Student: The target is a DUF2849 domain-containing protein: MKTITANRLVDGDVVWLGHNGEWVEFVEAAWILNTDEDMTSALDFAKAGEDKQYVLGTYAIDLELKDGHLQPKSLKERIRAQGPTTRLDLGKQAERHLRSA

The starting nanobody, numbered sequentially rather than by an antibody scheme, is: QVQLVESGGGMVQPGGSLRLSCAASGFTFSGAYLSWVRRAPGKGPEWVSTIISMDDFTEYADSVKGRFTISRDNAKNTLYLQMNSLKPEDTALYYCTAKVVETHHGRDSLHYYWGQGTQVTVSS

Co-folded model of the target and the binder:
């Protein structure tokens, strides 16, 4: 499983490429790239985003599904997606909205 | 209003099969992460399976791999869990859950929704 990540130019926020070529703020909405055709299409969207100066530094990362939670495999990319493991009050992990039935 | 309503639970002998359903409304079903989570008596919640509906990607807990199959029908907004080769340790209250990313004024938010559960009892 792979996806494409970048930083949004206007505010530097971490984003991922979504299914419709839009950039999403949570990795849970990222387009999961399973085929070479998906990767080729995603790279075209990534280049378009860079050409428009919407995002900076697009690159592919590896994903995993752990206990129902989509997350990057590497520690660096997990910190980008959620925040530092020693500070749960920082990063995107502090921005998540939880609801229970 | 978001609703998740589970059904199809009941009593079954070891080795038997059941099919759980979860009827969903109030969110974009095809864009959601849909999961089954179970709670056995005296235990905390245990993740069972997830389907990422836009990508048709599925994942299972090791304890159910090869016995359970998650699926969905986007036309009916319904999530399924086919449970085969049931064991007494599968006895639990089974919940349907959804993770939904919503975008409002260019900002995303992540929401988690839970159903009320359907009881599965596997007894010899």
């Amino acid at each position: 499983m792979k996806t494409i990540t970048a930083n949004r130019l206007v505010d530097g926020d971490v984003v991922w490429l979504g299914h419709n070529g839009e950039w999403v703020e949570f990795v849970e909405a990222a387009w999961i790239l399973n085929t070479d055709e998906d990767m080729t299409s995603a790279l075209d969207f990534a280049k378009a985003g860079e050409d428009k100066q919407y995002v900076l530094g697009t690159y592919a990362i590896d994903l995993e599904l752990k206990d129902g939670h989509l997350q990057p495999k590497s520690l660096k990319e997990r910190i980008r997606a959620q925040g530092p493991t020693t500070r749960l009050d920082l990063g995107k992990q502090a921005e998540r909205h939880l609801r229970s039935a | 209003q978001v609703q998740l309503v589970e059904s199809g639970g009941g009593m079954v002998q070891p080795g038997g099969s059941l099919r759980l359903s979860c009827a969903a409304s109030g969110f974009t079903f095809s864009g959601a992460y849909l999961s089954w989570v179970r709670r056995a008596p005296g235990k905390g919640p245990e993740w069972v399976s997830t389907i990422i509906s836009m990508d048709d990607f599925t994942e299972y807990a090791d304890s159910v791999k090869g016995r359970f199959t998650i699926s969905r029908d986007n036309a009916k907004n319904t999530l399924y869990l086919q449970m085969n080769s049931l064991k007494p340790e599968d006895t639990a209250l089974y919940y349907c859950t959804a993770k939904v990313v919503e975008t409002h004024h260019g900002r995303d938010s992540l929401h988690y929704y839970w159903g009320q559960g359907t009881q599965v009892t596997v007894s010899s």

Tutor: All structures and binding outcomes here are computed predictions, not laboratory measurements.

Student: The binder's Lys99, in CDR3, hydrogen-bonds to the target's His69 and to the backbone of its Gly68. What does K99E do?

Tutor: Predicted binding is reduced, and the starting design remains the incumbent. The variant cannot be placed on the target with confidence, so its contacts are unknown. Lysine donates hydrogen bonds, and the shorter, negatively charged glutamate probably cannot take over that role.

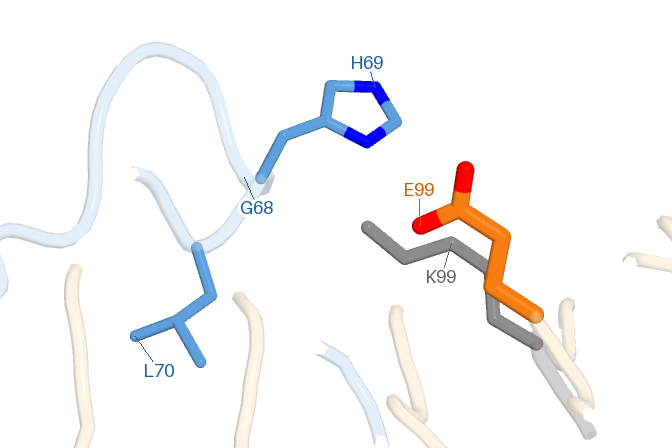
K99E beside the target's Gly68, His69 and Leu70, with the old side chain in gray, the new one in orange and target residues in blue. Here and below, any dashes link polar atoms that lie close in one sampled model; some don't hold up in repeat predictions, and the text doesn't count them.

Student: In the binder's CDR1, Tyr33 rests against the target's Leu70. How does Y33I fare?

Tutor: Predicted binding is greatly improved, and this design becomes the incumbent. Ile33 keeps the Leu70 contact and adds the target's Glu28. Elsewhere, the binder's Ile52 now meets Leu70 too, and its Val101 reaches the target's Phe26. A compact hydrophobic side chain may let the surfaces settle closer than the bulky ring allows.

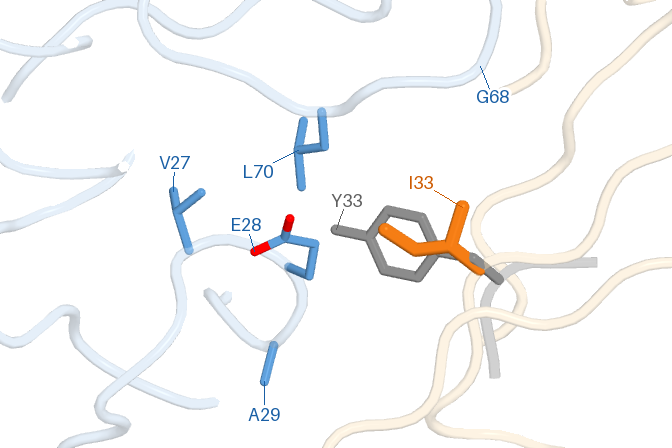
Y33I with the target's Glu28, Ala29 and Leu70.

Student: With Ile33 in place, the binder's His111 in CDR3 touches the target's His97. What about H111W?

Tutor: That leaves predicted binding essentially unchanged, and the mutation is not kept. Tryptophan lies against the target's His97 and Arg99, but covering more of this loop brings no evident benefit.

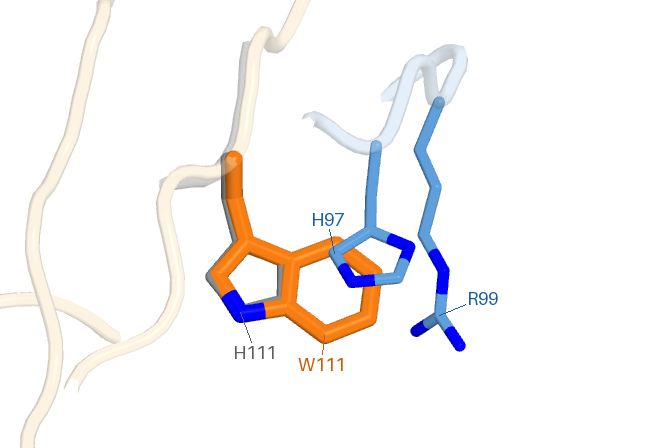
H111W next to the target's His97 and Arg99.

Student: The binder's Asp55, in CDR2, touches the target's His19 and Ile32 and hydrogen-bonds to that histidine. What happens with D55M?

Tutor: Predicted binding is reduced, so Asp55 stays. Methionine holds on to Ile32 but loses His19. The cost could come from the missing contact or from fitting a longer, nonpolar side chain here, and this design alone cannot separate the two.

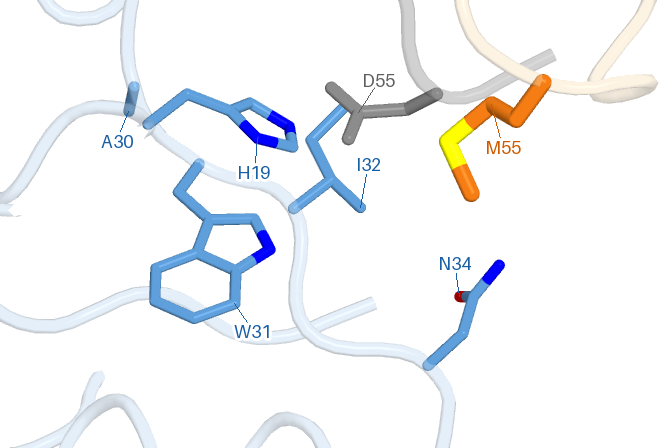
D55M among the target's His19, Ile32 and Asn34.

Student: Back at the binder's His111, against the target's His97, what does H111S give?

Tutor: There is no real change in predicted binding, and the incumbent stands. Serine touches the target's Arg99 instead of His97. Since both a small residue and a very large one do about as well as histidine, this side chain seems to matter little.

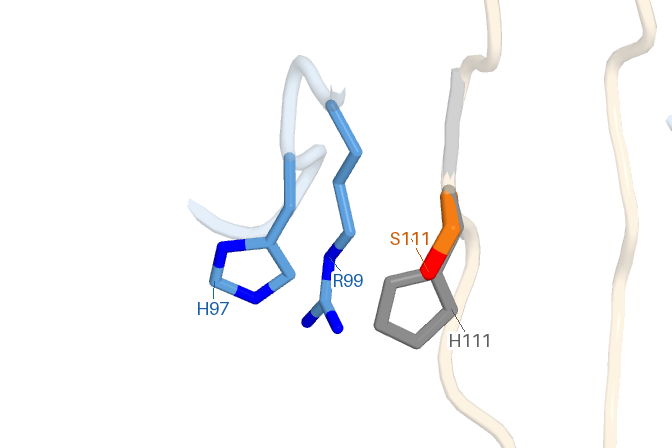
H111S with the target's His97 and Arg99.

Student: Leu110 in the binder's CDR3 sits against the target's Phe26, Glu28 and Arg96, and its backbone hydrogen-bonds to that of the target's His97. How does L110Q compare?

Tutor: It reduces predicted binding, so leucine is retained. Glutamine still touches Phe26 and forms a hydrogen bond to Glu28, but the Arg96 contact and the backbone bond disappear. Other contacts go too, including the bond from the binder's Lys99 to the target's Gly68. Leucine's nonpolar bulk probably seats the loop in a way that a new polar bond cannot replace.

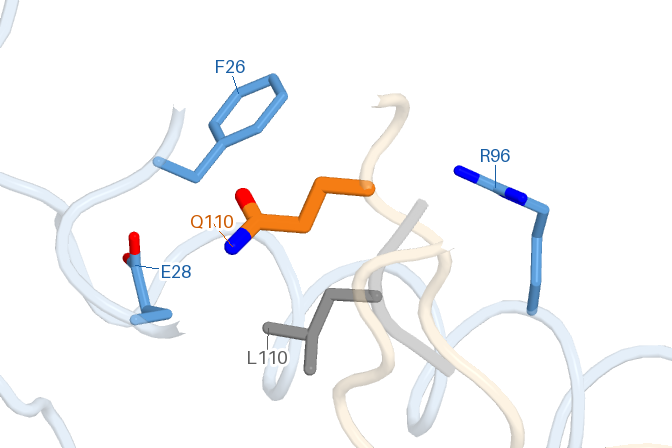
L110Q beside the target's Phe26, Glu28 and Arg96.

Student: The binder's Tyr112, also in CDR3, contacts the target's Arg96 and Leu98, with backbone-to-backbone hydrogen bonds to its His97 and Arg99. What comes of Y112E?

Tutor: Predicted binding is improved, making Y33I/Y112E the incumbent. Glu112 keeps only the Leu98 contact and the backbone bond to Arg99, so the contacts do not explain the gain. A negative charge may suit a target segment bearing Arg96 and Arg99, although no salt bridge appears.

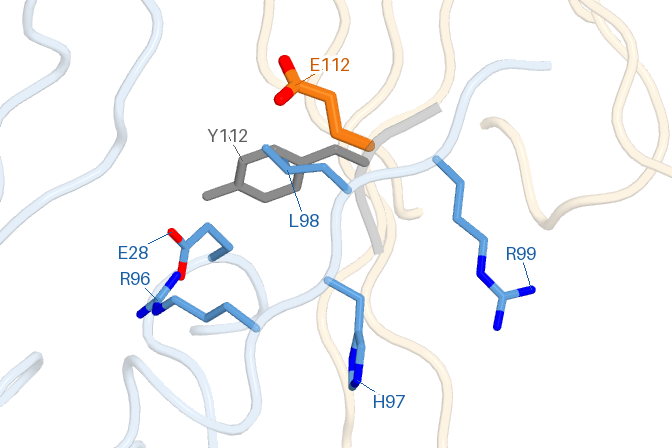
Y112E along the target's Arg96, His97, Leu98 and Arg99.

Student: Asp108 in the binder's CDR3 lies against the target's Glu25 and Phe26, despite sharing the glutamate's charge. Its side chain hydrogen-bonds to the Glu25 backbone, and its backbone to the Glu25 side chain. What does D108E do?

Tutor: Predicted binding is about the same, and Asp108 stays. Glutamate preserves the bond to the Glu25 backbone, loses the other, and adds contact with the target's Val24. The like charges remain close, yet the longer acid appears to be an adequate substitute.

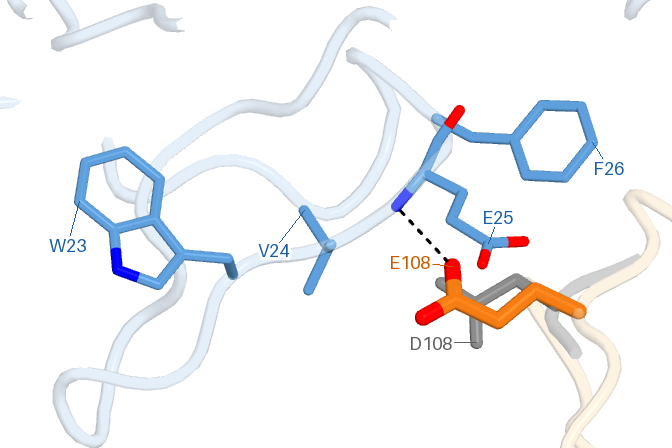
D108E with the target's Val24, Glu25 and Phe26.

Student: And D108Y, replacing that same Glu25-bonded aspartate with an aromatic residue?

Tutor: Here predicted binding is reduced, and the incumbent holds. Tyrosine still leans on the target's Glu25 and Phe26, but the hydrogen bonds are gone. Losing them seems to outweigh any relief from charge repulsion, though the ring's size could also contribute.

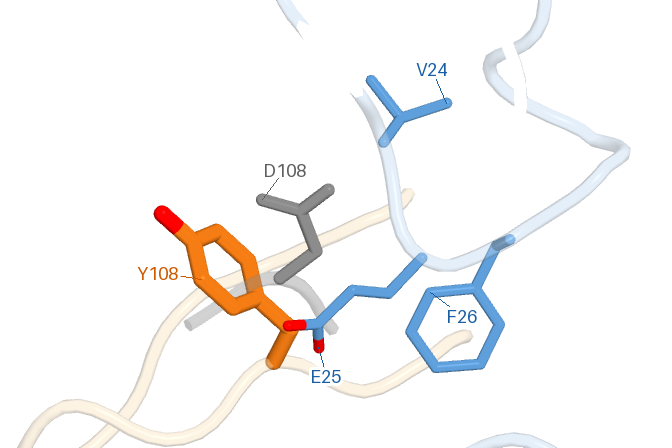
D108Y against the target's Val24, Glu25 and Phe26.

Student: In the incumbent, Asp55 hydrogen-bonds to the target's His19 and touches its Ile32. How does D55S turn out?

Tutor: Predicted binding is effectively unchanged, so the mutation is not carried forward. Serine gives up both contacts and only grazes the target's Asn34. The His19 bond therefore looks dispensable, which suggests that methionine's penalty comes from its size or nonpolar character.

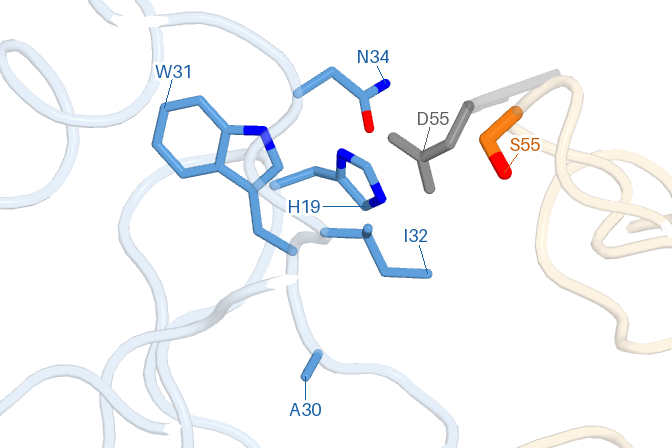
D55S near the target's His19, Ile32 and Asn34.

Student: D108N keeps the shape of the binder's aspartate, bonded to the target's Glu25, while removing its charge. What is the result?

Tutor: A reduction in predicted binding, so aspartate remains. Asparagine touches the target's Glu25 and Phe26 without the hydrogen bonds, and the binder's Val101 loses the target's Glu28. Bulk cannot explain this one. Across the variants at 108, only the acids bond to the Glu25 backbone, so a carboxylate accepting that bond is probably what counts.

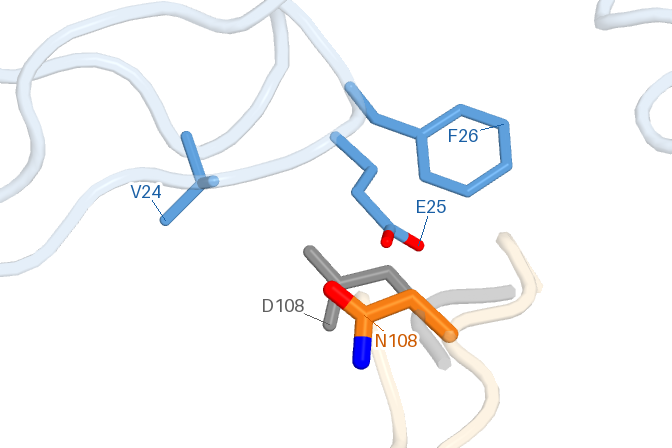
D108N beside the target's Val24, Glu25 and Phe26.

Student: The binder's Ile52, in CDR2, nestles among the target's Ile32, Leu65 and Leu70. What about I52M?

Tutor: With methionine, predicted binding is reduced, and Ile52 is kept. The new side chain reaches Ile32 and Leu70 but misses Leu65. Both residues are hydrophobic, so shape is the likely difference, with branched isoleucine filling this patch better than a flexible, unbranched chain.

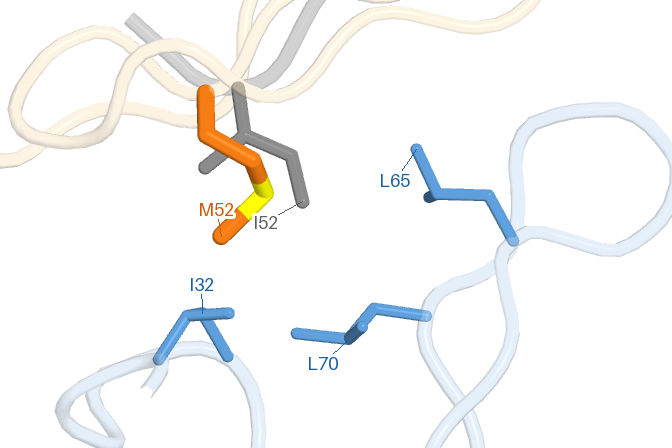
I52M among the target's Ile32, Leu65 and Leu70.

Student: K99G removes the binder side chain that bonds to the target's Gly68 backbone and His69. How does that design do?

Tutor: Predicted binding is sharply reduced, and the incumbent stays. No reliable arrangement of the complex emerges. With both glutamate and glycine falling short, lysine's own interactions appear important, and glycine may also loosen the base of CDR3.

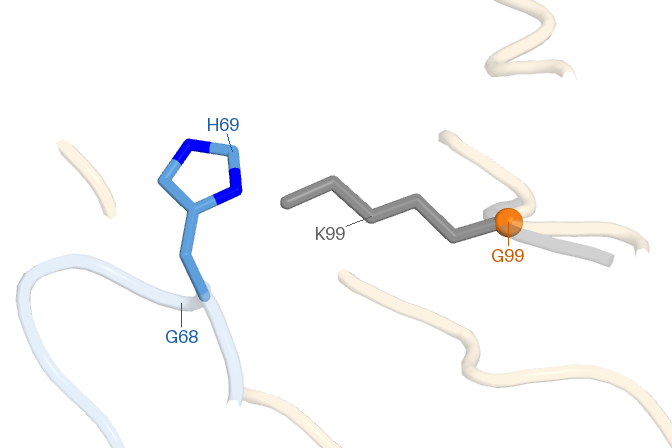
K99G with the target's Gly68 and His69.

Student: Phe57 in the binder's CDR2 covers the target's Met1, Ile32 and Asn34. What follows from F57T?

Tutor: Predicted binding stays roughly level, and the mutation is not adopted. Threonine just brushes the target's Met1 and Leu65, while the binder's Asp55 loses its contact with Ile32. The ring apparently contributes less than its contacts would suggest.

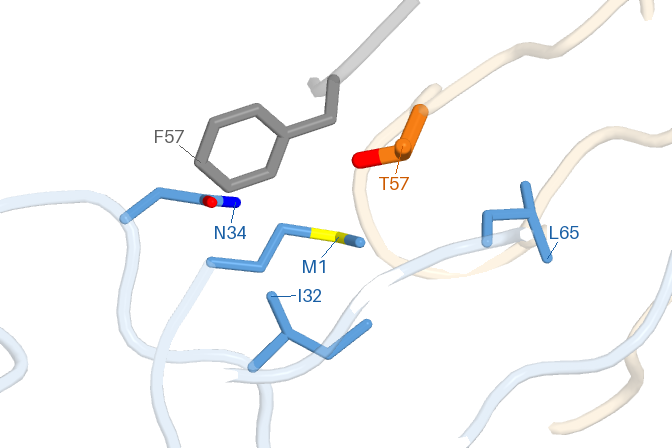
F57T near the target's Met1, Ile32, Asn34 and Leu65.

Student: The binder's Tyr113, in CDR3, lies against the target's Arg99. And Y113H?

Tutor: This leaves predicted binding much as it is, so the incumbent keeps tyrosine. Histidine makes no lasting contact with the target, and the binder's Leu110 loses the target's Arg96. Neither contact seems essential.

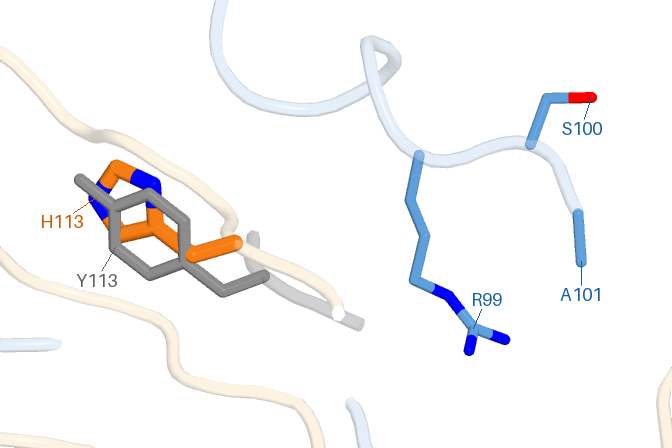
Y113H beside the target's Arg99, Ser100 and Ala101.

Student: Glu59 in the binder's CDR2 touches the target's Leu65. What does E59R do?

Tutor: Predicted binding is greatly reduced, and Glu59 stays. The variant has no trustworthy position on the target, and the Leu65 contact alone does not explain so large an effect. Either the reversed charge or arginine's greater length could be responsible.

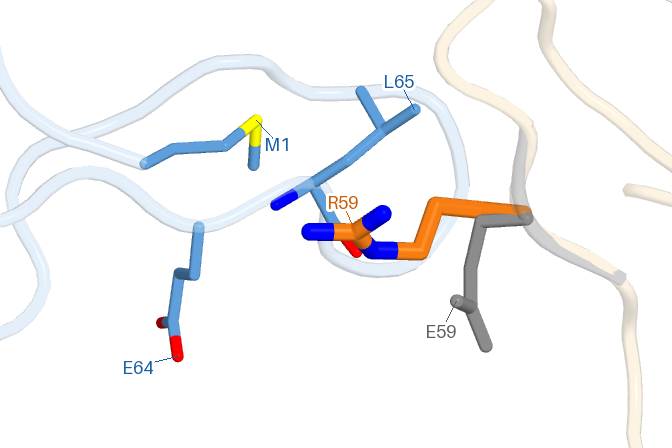
E59R laid onto the earlier design's pose, with the target's Met1, Glu64 and Leu65.

Student: The binder's Thr103, in CDR3, has no persistent contact with the target. How does T103R fare?

Tutor: It improves predicted binding and joins the incumbent. Arg103 hydrogen-bonds to the backbone of the target's Trp23. Its long side chain probably spans a gap that threonine cannot, adding an attachment where there is no steady contact to lose.

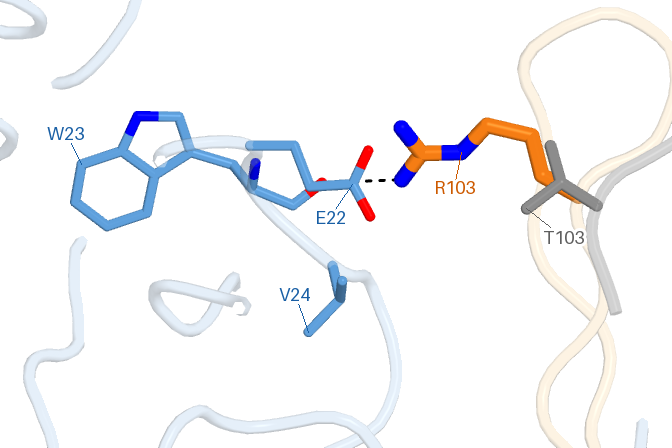
T103R with the target's Glu22, Trp23 and Val24.

Student: Which design is best overall?

Tutor: Y33I/T103R/Y112E. Its predicted binding is greatly improved over the start, and the modelled interface is moderately confident. Its sequence is: QVQLVESGGGMVQPGGSLRLSCAASGFTFSGAILSWVRRAPGKGPEWVSTIISMDDFTEYADSVKGRFTISRDNAKNTLYLQMNSLKPEDTALYYCTAKVVERHHGRDSLHEYWGQGTQVTVSS

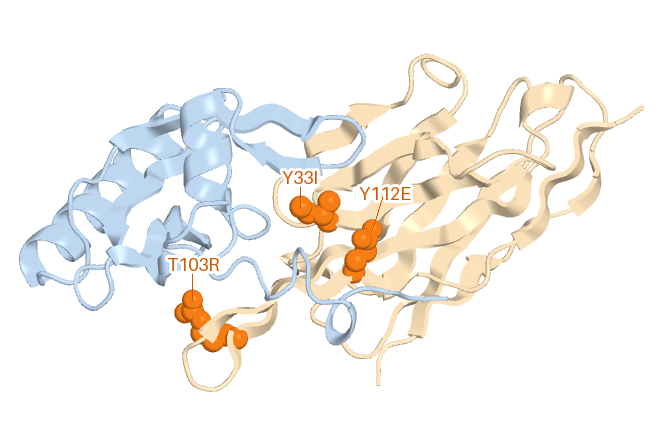
The whole final complex, with the target in pale blue, the binder in pale orange and the side chains that differ from the start as orange spheres.

Student: So what does this target want from a binder?

Tutor: The predictions favor branched hydrophobic side chains at binder positions 33, 52 and 110: isoleucines around the target's Leu70, and leucine against its Phe26 and Glu28. They also favor polar side chains that reach the target's backbone, with Lys99 by the target's Gly68 and His69, an acid at 108 bonding to its Glu25, and Arg103 extending to its Trp23. Glutamate is preferred at binder positions 59 and 112, for less certain reasons.

Binder positions 57, 111 and 113 tolerate the substitutions tried, and 55 accepts serine. The predictions argue against tyrosine at 33, methionine at 52 or 55, glutamine at 110 and a neutral residue at 108, and most strongly against arginine at 59 or stripping the side chain from Lys99.